# Recognizing the strands and loops of a DUF11 domain protein

A surface built largely from β-strands and loops poses a problem of mixed chemistry. Aromatic and aliphatic side chains lie next to polar and charged ones, and a partner must fit their shapes while paying for the water it displaces. The target here, a DUF11 domain-containing protein from Streptomycetaceae, presents such a surface to a minibinder of 91 residues.

Target sequence: MIRTLVRRSSVHRRLLAVGAALLATIVPMTAAEGAAPSNSDLEVVRIDPDPAGPGGTTTVHAFIANLGPEQTASPFTVTVTLPDGVTAERPFFPETCTEIANGRRVRCTFLDAVARFDSATALIPVRLATTVPINGTLTGGRVEVRSPEDKNRANDERPFEIHVVQDT

Starting binder sequence: MELERLGDGFYQAAVTLEDGREAVANVSYDDGPDGLASILLRDAETNEILAFAVRWRDRETGEIRISAFEFNDDRAAHRAVKAAAERFLPR

Co-folded model of the target and the binder:
């Protein structure tokens, strides 16, 4: 009984085409290597950050679960959009997270595979402006995941809200 | 509730909710400096996510924090994930 298994992806690693000339025209191609699709299903799990007072801090958790049935096969990105009145403050986790859109969003890249029912998390510390209304709710926050292999977009984004409390 | 190992730092346990539903808790530990650990509680038949818990280190204070959340006012799921967190996500 022989099990033909596992390809350590050895056959697909194409490095280089490039140099040459970019004769790109010819095209072979460097297909994006490691971008082979998998039958994975990344879902954003909604987490509302802990409440905070004006001028106070809390943390946005961008939590992404893989419903599978397969693990992810490609890197993916997670983008956090901040509510008005909220600014991100370093340090971020993972270290690939960077501010974009003039500080209104933070984008993180996840390189490691996520097994079925496992997750990836980004931690984005934030500060509320001193002018936010106590007992108000800051809306407009959103977490979004993008993956080259994601075919189900229904669960790729979720809103979040931050409740403003009196700082005690 | 007994943990079954699925991989390095990744486990699951069958959980019966107080209302009789069968669920699975997927428990993940990360040995990184942030001390991340999580529990994803899902319905065993549909795989719908019912609740989750996360342990994390606040990088400014060093404090380990644990938070638990549920959806749709699912109190049974909330209690189950909180109990799982107390058992499997120590401070």
């Amino acid at each position: 009984m022989i099990r033909t298994l596992v390809r350590r992806s050895s056959v697909h690693r194409r490095l280089l085409a490039v140099g040459a000339a970019l004769l790109a025209t010819i095209v072979p191609m460097t297909a994006a290597e490691g971008a082979a699709p998998s039958n994975s299903d990344l879902e954003v799990v909604r987490i509302d950050p802990d409440p905070a007072g004006p001028g106070g801090t809390t943390t946005v958790h961008a939590f992404i679960a893989n419903l599978g049935p397969e693990q992810t096969a490609s890197p993916f990105t997670v983008t956090v959009t901040l509510p008005d009145g909220v600014t991100a403050e370093r340090p971020f986790f993972p270290e690939t997270c960077t501010e974009i859109a003039n500080g209104r969003r933070v984008r993180c890249t996840f390189l490691d595979a996520v097994a079925r029912f496992d997750s990836a998390t980004a931690l984005i510390p934030v500060r509320l402006a001193t002018t936010v209304p106590i007992n108000g709710t800051l809306t407009g926050g959103r977490v979004e995941v993008r993956s080259p292999e994601d075919k189900n977009r229904a669960n790729d984004e979720r809103p979040f809200e931050i409740h403003v409390v009196q700082d005690t | 509730m007994e943990l079954e190992r699925l991989g390095d730092g990744f486990y699951q346990a069958a959980v019966t909710l107080e209302d009789g539903r069968e669920a699975v808790a997927n428990v993940s530990y990360d040995d990184g400096p942030d001390g991340l650990a999580s529990i994803l509680l899902r319905d065993a038949e549909t795989n719908e996510i019912l609740a989750f818990a996360v342990r994390w280190r606040d990088r400014e204070t060093g404090e380990i924090r644990i938070s638990a959340f549920e959806f749709n006012d699912d109190r049974a799921a909330h209690r189950a994930v909180k109990a799982a967190a107390e058992r499997f996500l120590p401070r």

All structures and effects described here are computed, and none has been confirmed by experiment. Each variant carries a mutation in the binder and is compared with the parent, meaning the best design so far.

## Around target Phe63, Leu67 and Phe117

Leu40 to Asn is strongly disfavored by the calculation. In the parent, this leucine on the binder's fourth strand rests against target Phe63 and Ala65, whereas the variant cannot be placed reliably on the target. Asparagine is similar in size but ends in an amide, which is probably costly to bury against nonpolar neighbors. Leu40 stays.

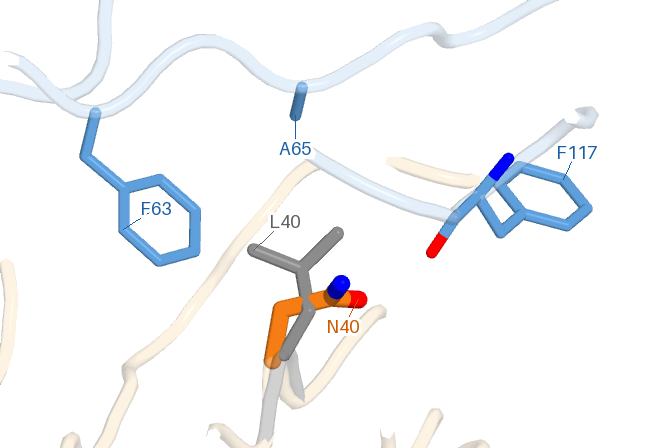
Leu40 to Asn, overlaid on the parent's pose, with the old side chain in gray, the new one in orange and target Phe63, Ala65 and Phe117 in blue. The close-ups each come from a single predicted structure, whose polar contacts are dashed; the discussion ignores those that don't recur across predictions.

With Asn26 to Trp, the modelled interaction gets much weaker. The asparagine projects from the binder's third strand onto target Phe117. An indole could in principle pair with that ring, but no dependable complex is predicted, and it may simply be too large for the space.

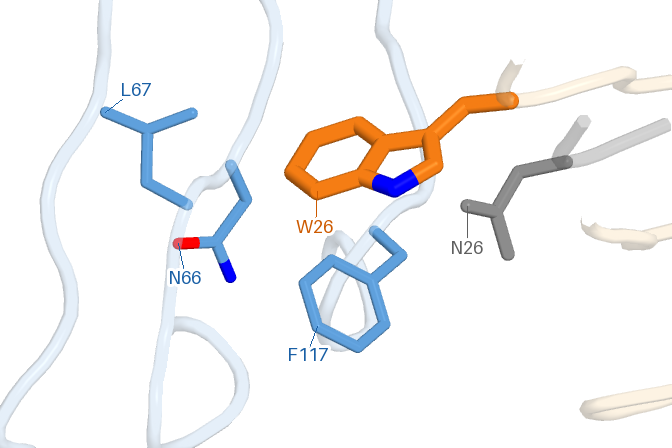
Asn26 to Trp, with target Asn66, Leu67 and Phe117.

Changing Ile49 to Gln weakens the modelled interaction by a wide margin. The isoleucine lies in a binder loop and meets target Leu67, a pairing of two aliphatic groups. The variant's position on the target is uncertain, but a polar amide is plausibly a poor substitute in so greasy a contact.

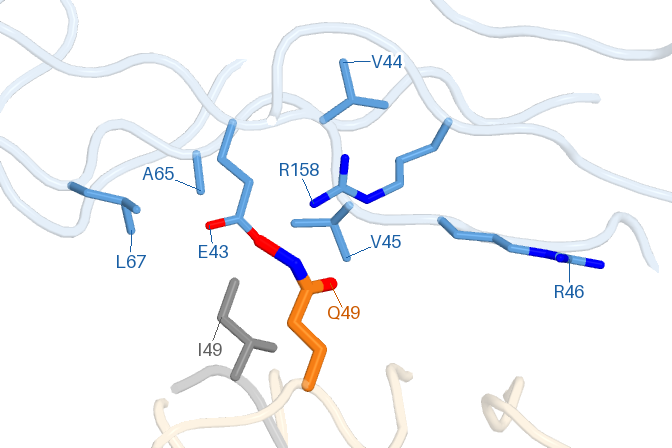
Ile49 to Gln, among target residues including Glu43, Val45, Ala65 and Leu67.

Phe10 to Tyr is disfavored by the calculation. From the binder's second strand, the phenyl ring lies against target Phe117 and Asp118. Tyrosine adds only a hydroxyl, yet the prediction no longer settles on a trustworthy arrangement. The extra group may crowd the site or lose its water without finding a partner.

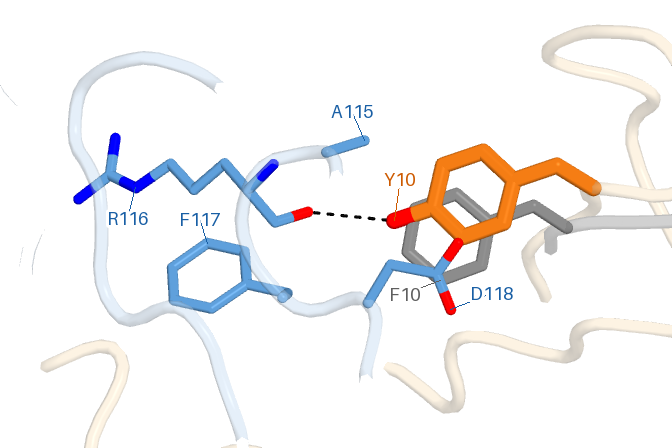
Phe10 to Tyr, beside target Ala115, Arg116, Phe117 and Asp118.

Ile49 to Tyr makes the modelled interaction weaker. The parent's contact with target Leu67 has no reliable counterpart to inspect, because the variant's placement is doubtful. The penalty is smaller than for glutamine, which suggests that a ring preserves some useful nonpolar surface while fitting less well than isoleucine.

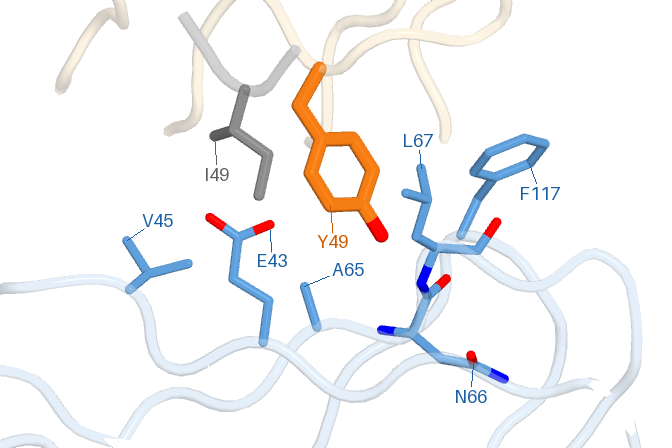
Ile49 to Tyr, near target Val45, Ala65, Asn66, Leu67 and Phe117.

For Asn26 to Ile, the calculation is strongly unfavorable. Isoleucine might seem a natural neighbor for target Phe117, which the asparagine touches, but the variant yields no credible docking geometry. Since a large aromatic and a smaller aliphatic residue both fare badly, the compact shape or polarity of asparagine probably matters, although its contact does not reveal how.

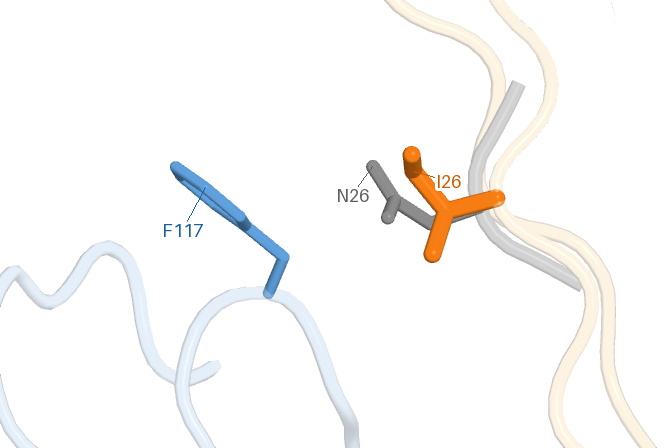
Asn26 to Ile, next to target Phe117.

## The patch from target His61 to Glu89

Trp56 to His gives a weaker modelled interaction. The tryptophan, on the binder's fifth strand, covers target Thr59 and His61, while the variant has no well-defined placement. Histidine is also aromatic, but its smaller, more polar ring probably covers these strand residues less effectively. The starting design is still the parent.

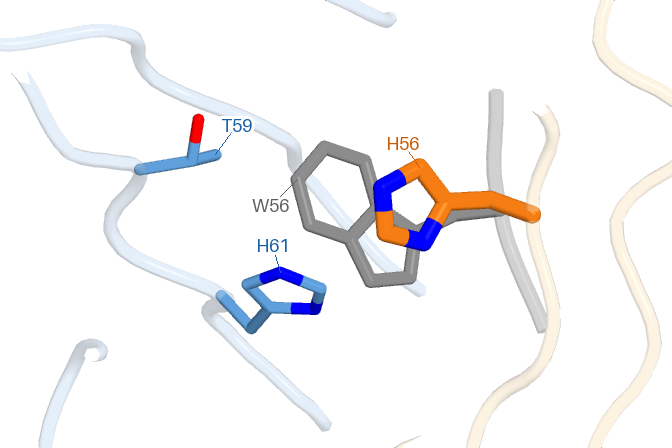
Trp56 to His, superimposed on the parent's pose, with target Thr59 and His61.

With Glu60 to Phe, the modelled interaction gets much stronger. The glutamate sits in a binder loop close to target Glu89, bringing like charges together. Phenylalanine instead lies against target Thr57, Glu89, Pro125 and Val126. The binder also moves, and its Leu36 gains a contact with target Thr121. Relief of repulsion and burial of nonpolar surface probably both contribute, though this mutation cannot separate them. The variant becomes the parent.

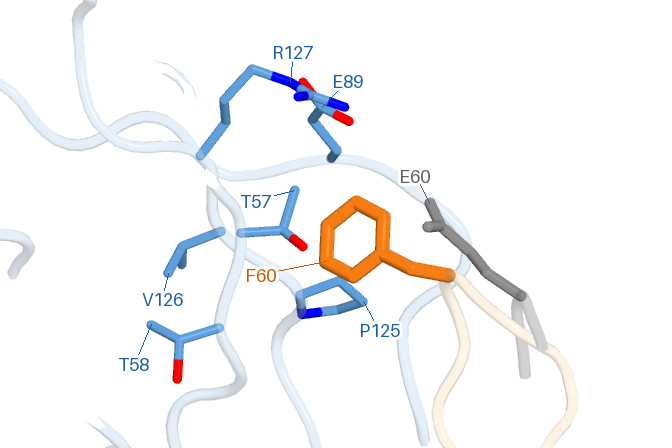
Glu60 to Phe, with target Thr57, Thr58, Glu89, Pro125, Val126 and Arg127.

Trp56 to Asn is heavily disfavored by the calculation. In the new parent, the indole reaches target Leu123 as well as Thr59 and His61. With asparagine, no convincing complex emerges, as might be expected if a short amide cannot span that stretch of sheet.

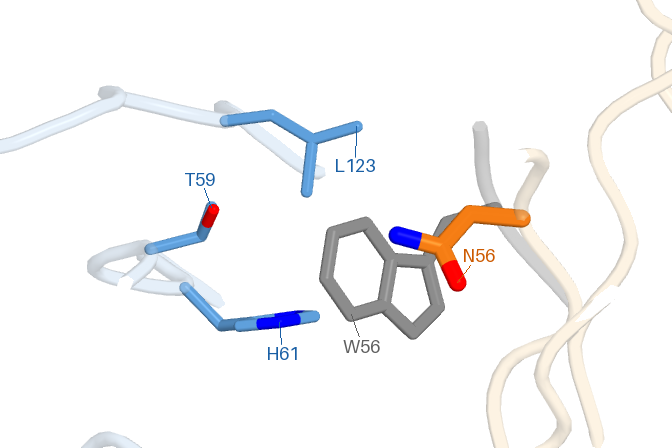
Trp56 to Asn, laid over the parent's pose, with target Thr59, His61 and Leu123.

Trp56 to His, now made in the parent carrying Phe60, leaves the modelled interaction much weaker. This time the geometry can be read: the binder shifts, and histidine still meets target His61 and Leu123 but loses Thr59. Taken together, the substitutions at this position suggest that the breadth of the indole is what suits the patch. Trp56 is retained.

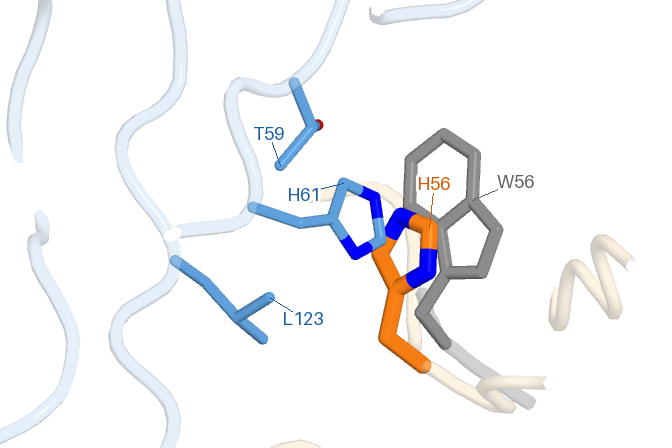
Trp56 to His, against target Thr59, His61 and Leu123.

## The sheet face at target Ile47 and Phe63

Phe52 to Val is strongly favored by the calculation. In the parent, this ring on the binder's fifth strand touches target Ile47 and Phe63, and valine keeps only the Phe63 contact. As the binder repositions, its Val54 meets target Phe63 and its Leu36 reaches target Thr4, while its Leu40 draws away from Phe63.

The mutated residue thus touches less of the target even as the design improves. A reasonable inference is that the bulky ring obstructs an arrangement that the smaller side chain permits. Valine's general preference for β-strands may also help. Val52 is carried forward with Phe60.

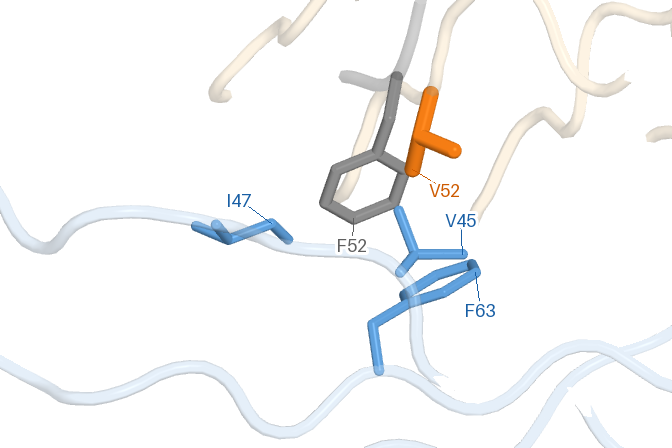
Phe52 to Val, facing target Val45, Ile47 and Phe63.

## The target's N-terminal helix and the binder's loops

Asp30 to Glu leaves the modelled interaction about the same. The aspartate, on the binder's third strand, touches and hydrogen-bonds to Thr4 in the target's helix. With the longer glutamate, the binder shifts, the side chain only grazes target Phe93 and Ser119, and binder Leu36 also parts from Thr4. The contacts with that threonine therefore seem to contribute little, and the parent is kept.

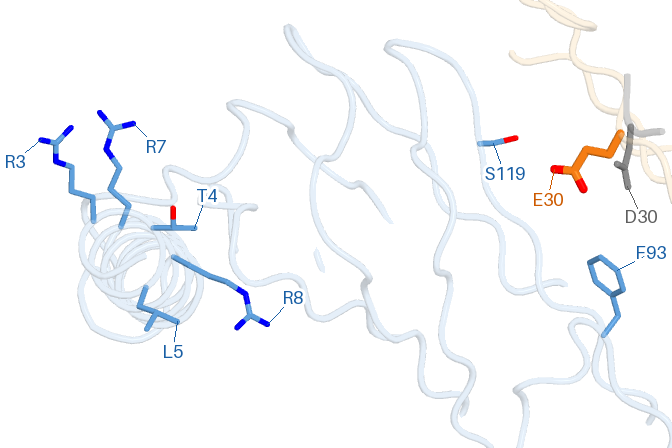
Asp30 to Glu, near target Thr4, Arg7, Arg8, Phe93 and Ser119.

The calculation is essentially indifferent to Asn47 to Ser. Either small polar residue in this binder loop lies against target Phe117, which may explain the tolerance. Elsewhere, binder Arg59 gains a hydrogen bond to the backbone of target Pro91, and binder Leu36 loses target Thr4, with no evident net effect. The mutation is not adopted.

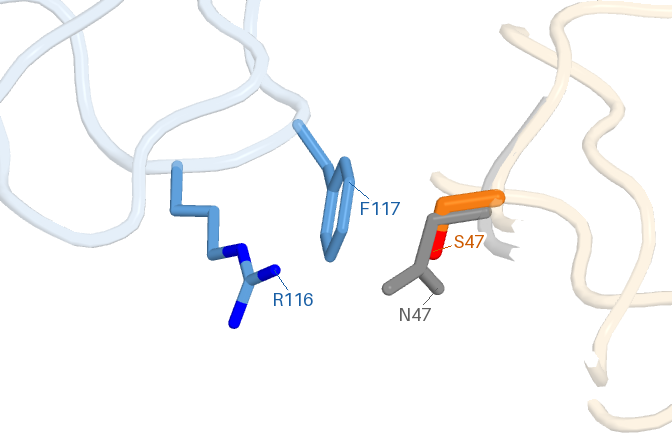
Asn47 to Ser, beside target Arg116 and Phe117.

Phe60 to Ile is neither favored nor disfavored. In an adjusted pose, isoleucine keeps the contacts with target Thr57 and Pro125 but gives up those with Glu89 and Val126. An aromatic ring is apparently unnecessary here. The earlier gain more likely comes from replacing a negative charge with a nonpolar group of adequate size. Phe60 remains in the parent.

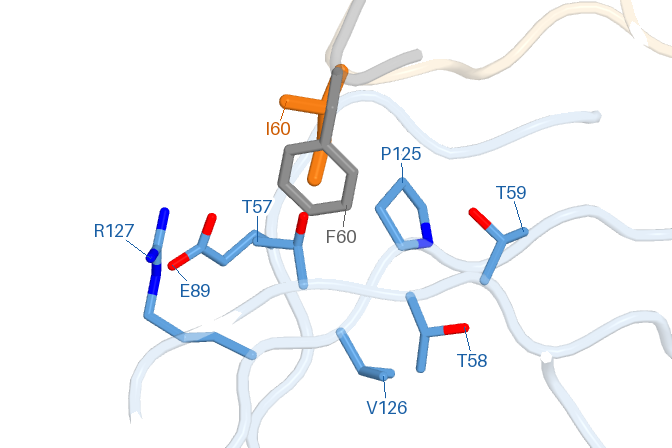
Phe60 to Ile, among target residues including Thr57, Glu89, Pro125 and Val126.

## Near target Asp118 and Asp50

With Phe10 to Leu, the modelled interaction is little changed. Leucine stays against target Asp118 but lacks the ring's contact with Phe117. The binder moves, so that its Leu40 regains target Phe63 and its Leu36 leaves target Thr4. Set beside the tyrosine result, this suggests that a wholly nonpolar side chain matters more than aromaticity, although the two variants have different parents. Phe10 stays.

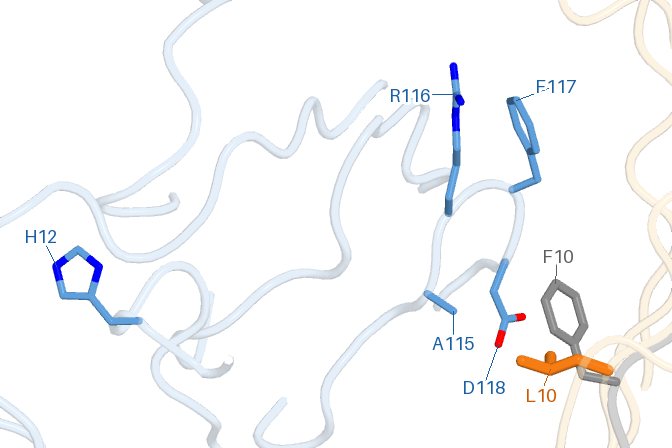
Phe10 to Leu, with target His12, Ala115, Arg116, Phe117 and Asp118.

Leu40 to Ile comes out about level with the parent. Here the leucine only brushes target Phe63, Ala65 and Phe117, whereas isoleucine sits closely against Phe63, Phe117 and Asp118. Binder Val52 also gains target Val45, and binder Leu36 loses target Thr4. The closer packing brings no calculated advantage, so leucine is retained. The contrast with asparagine, tried in the starting design, is consistent with a need for hydrocarbon and some freedom in its branching.

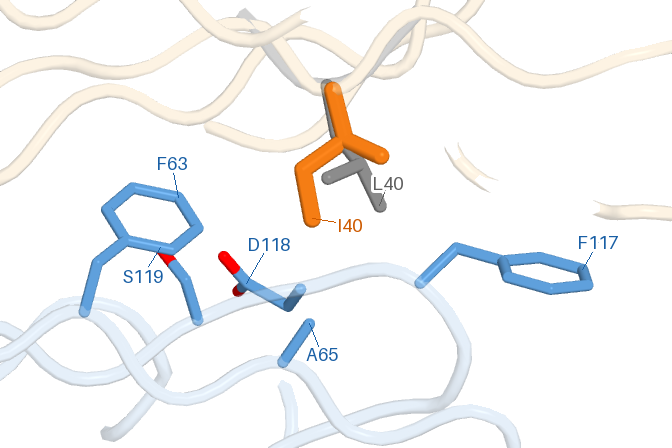
Leu40 to Ile, with target Phe63, Ala65, Phe117, Asp118 and Ser119.

Arg65 to Glu makes no appreciable difference to the calculation. This arginine on the binder's sixth strand forms a salt bridge with target Asp50 in the starting design, but in the present parent it scarcely reaches that residue. Glutamate makes no persistent contact with the target. The charge reversal is probably tolerated because the pair has already drifted apart, and it is not carried forward.

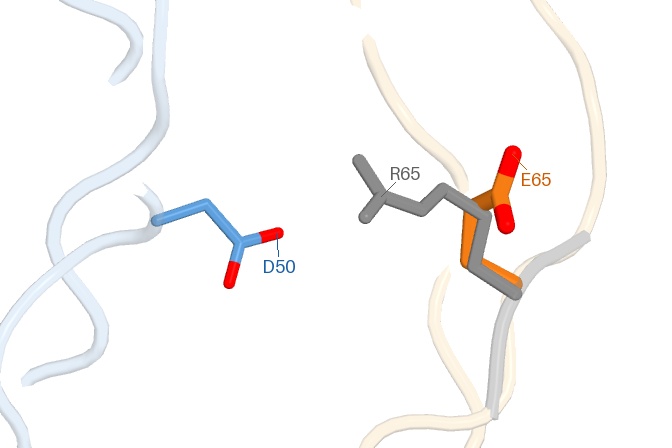
Arg65 to Glu, shown with target Asp50.

## The interface as a whole

The best design combines Glu60 to Phe with Phe52 to Val. Its modelled interaction is much stronger than that of the starting design, and its interface is predicted with confidence.

Final binder sequence: MELERLGDGFYQAAVTLEDGREAVANVSYDDGPDGLASILLRDAETNEILAVAVRWRDRFTGEIRISAFEFNDDRAAHRAVKAAAERFLPR

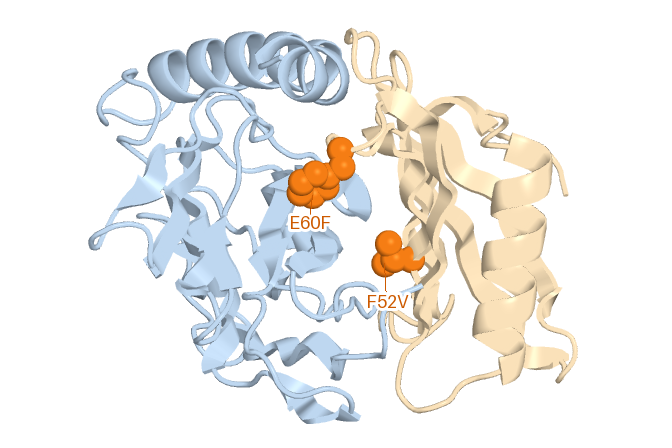
The final complex, with the target in pale blue, the binder in pale orange and the side chains that differ from the start as orange spheres.

The predictions favor a binder that covers the target's strands with nonpolar side chains of well-matched size. At binder position 56 they prefer a broad tryptophan, spanning target Thr59, His61 and Leu123. At position 52 they prefer a compact valine, which joins binder Val54 against target Phe63. Position 60 does well with either phenylalanine or isoleucine facing target Thr57 and Pro125.

Around target Leu67 and Phe117, the favored binder residues are isoleucine at 49, leucine or isoleucine at 40, phenylalanine or leucine at 10, and the polar asparagine at 26. Positions 30, 47 and 65 tolerate the changes tried, so neither the hydrogen bond to target Thr4 nor a positive charge near Asp50 appears essential in the final design.

The calculations argue against an acidic residue at binder position 60, a bulky ring at 52, smaller polar residues at 56, an amide at 40 or 49, tyrosine at 10 or 49, and hydrophobic bulk at 26. They favor nonpolar surface where its size and shape fit the target.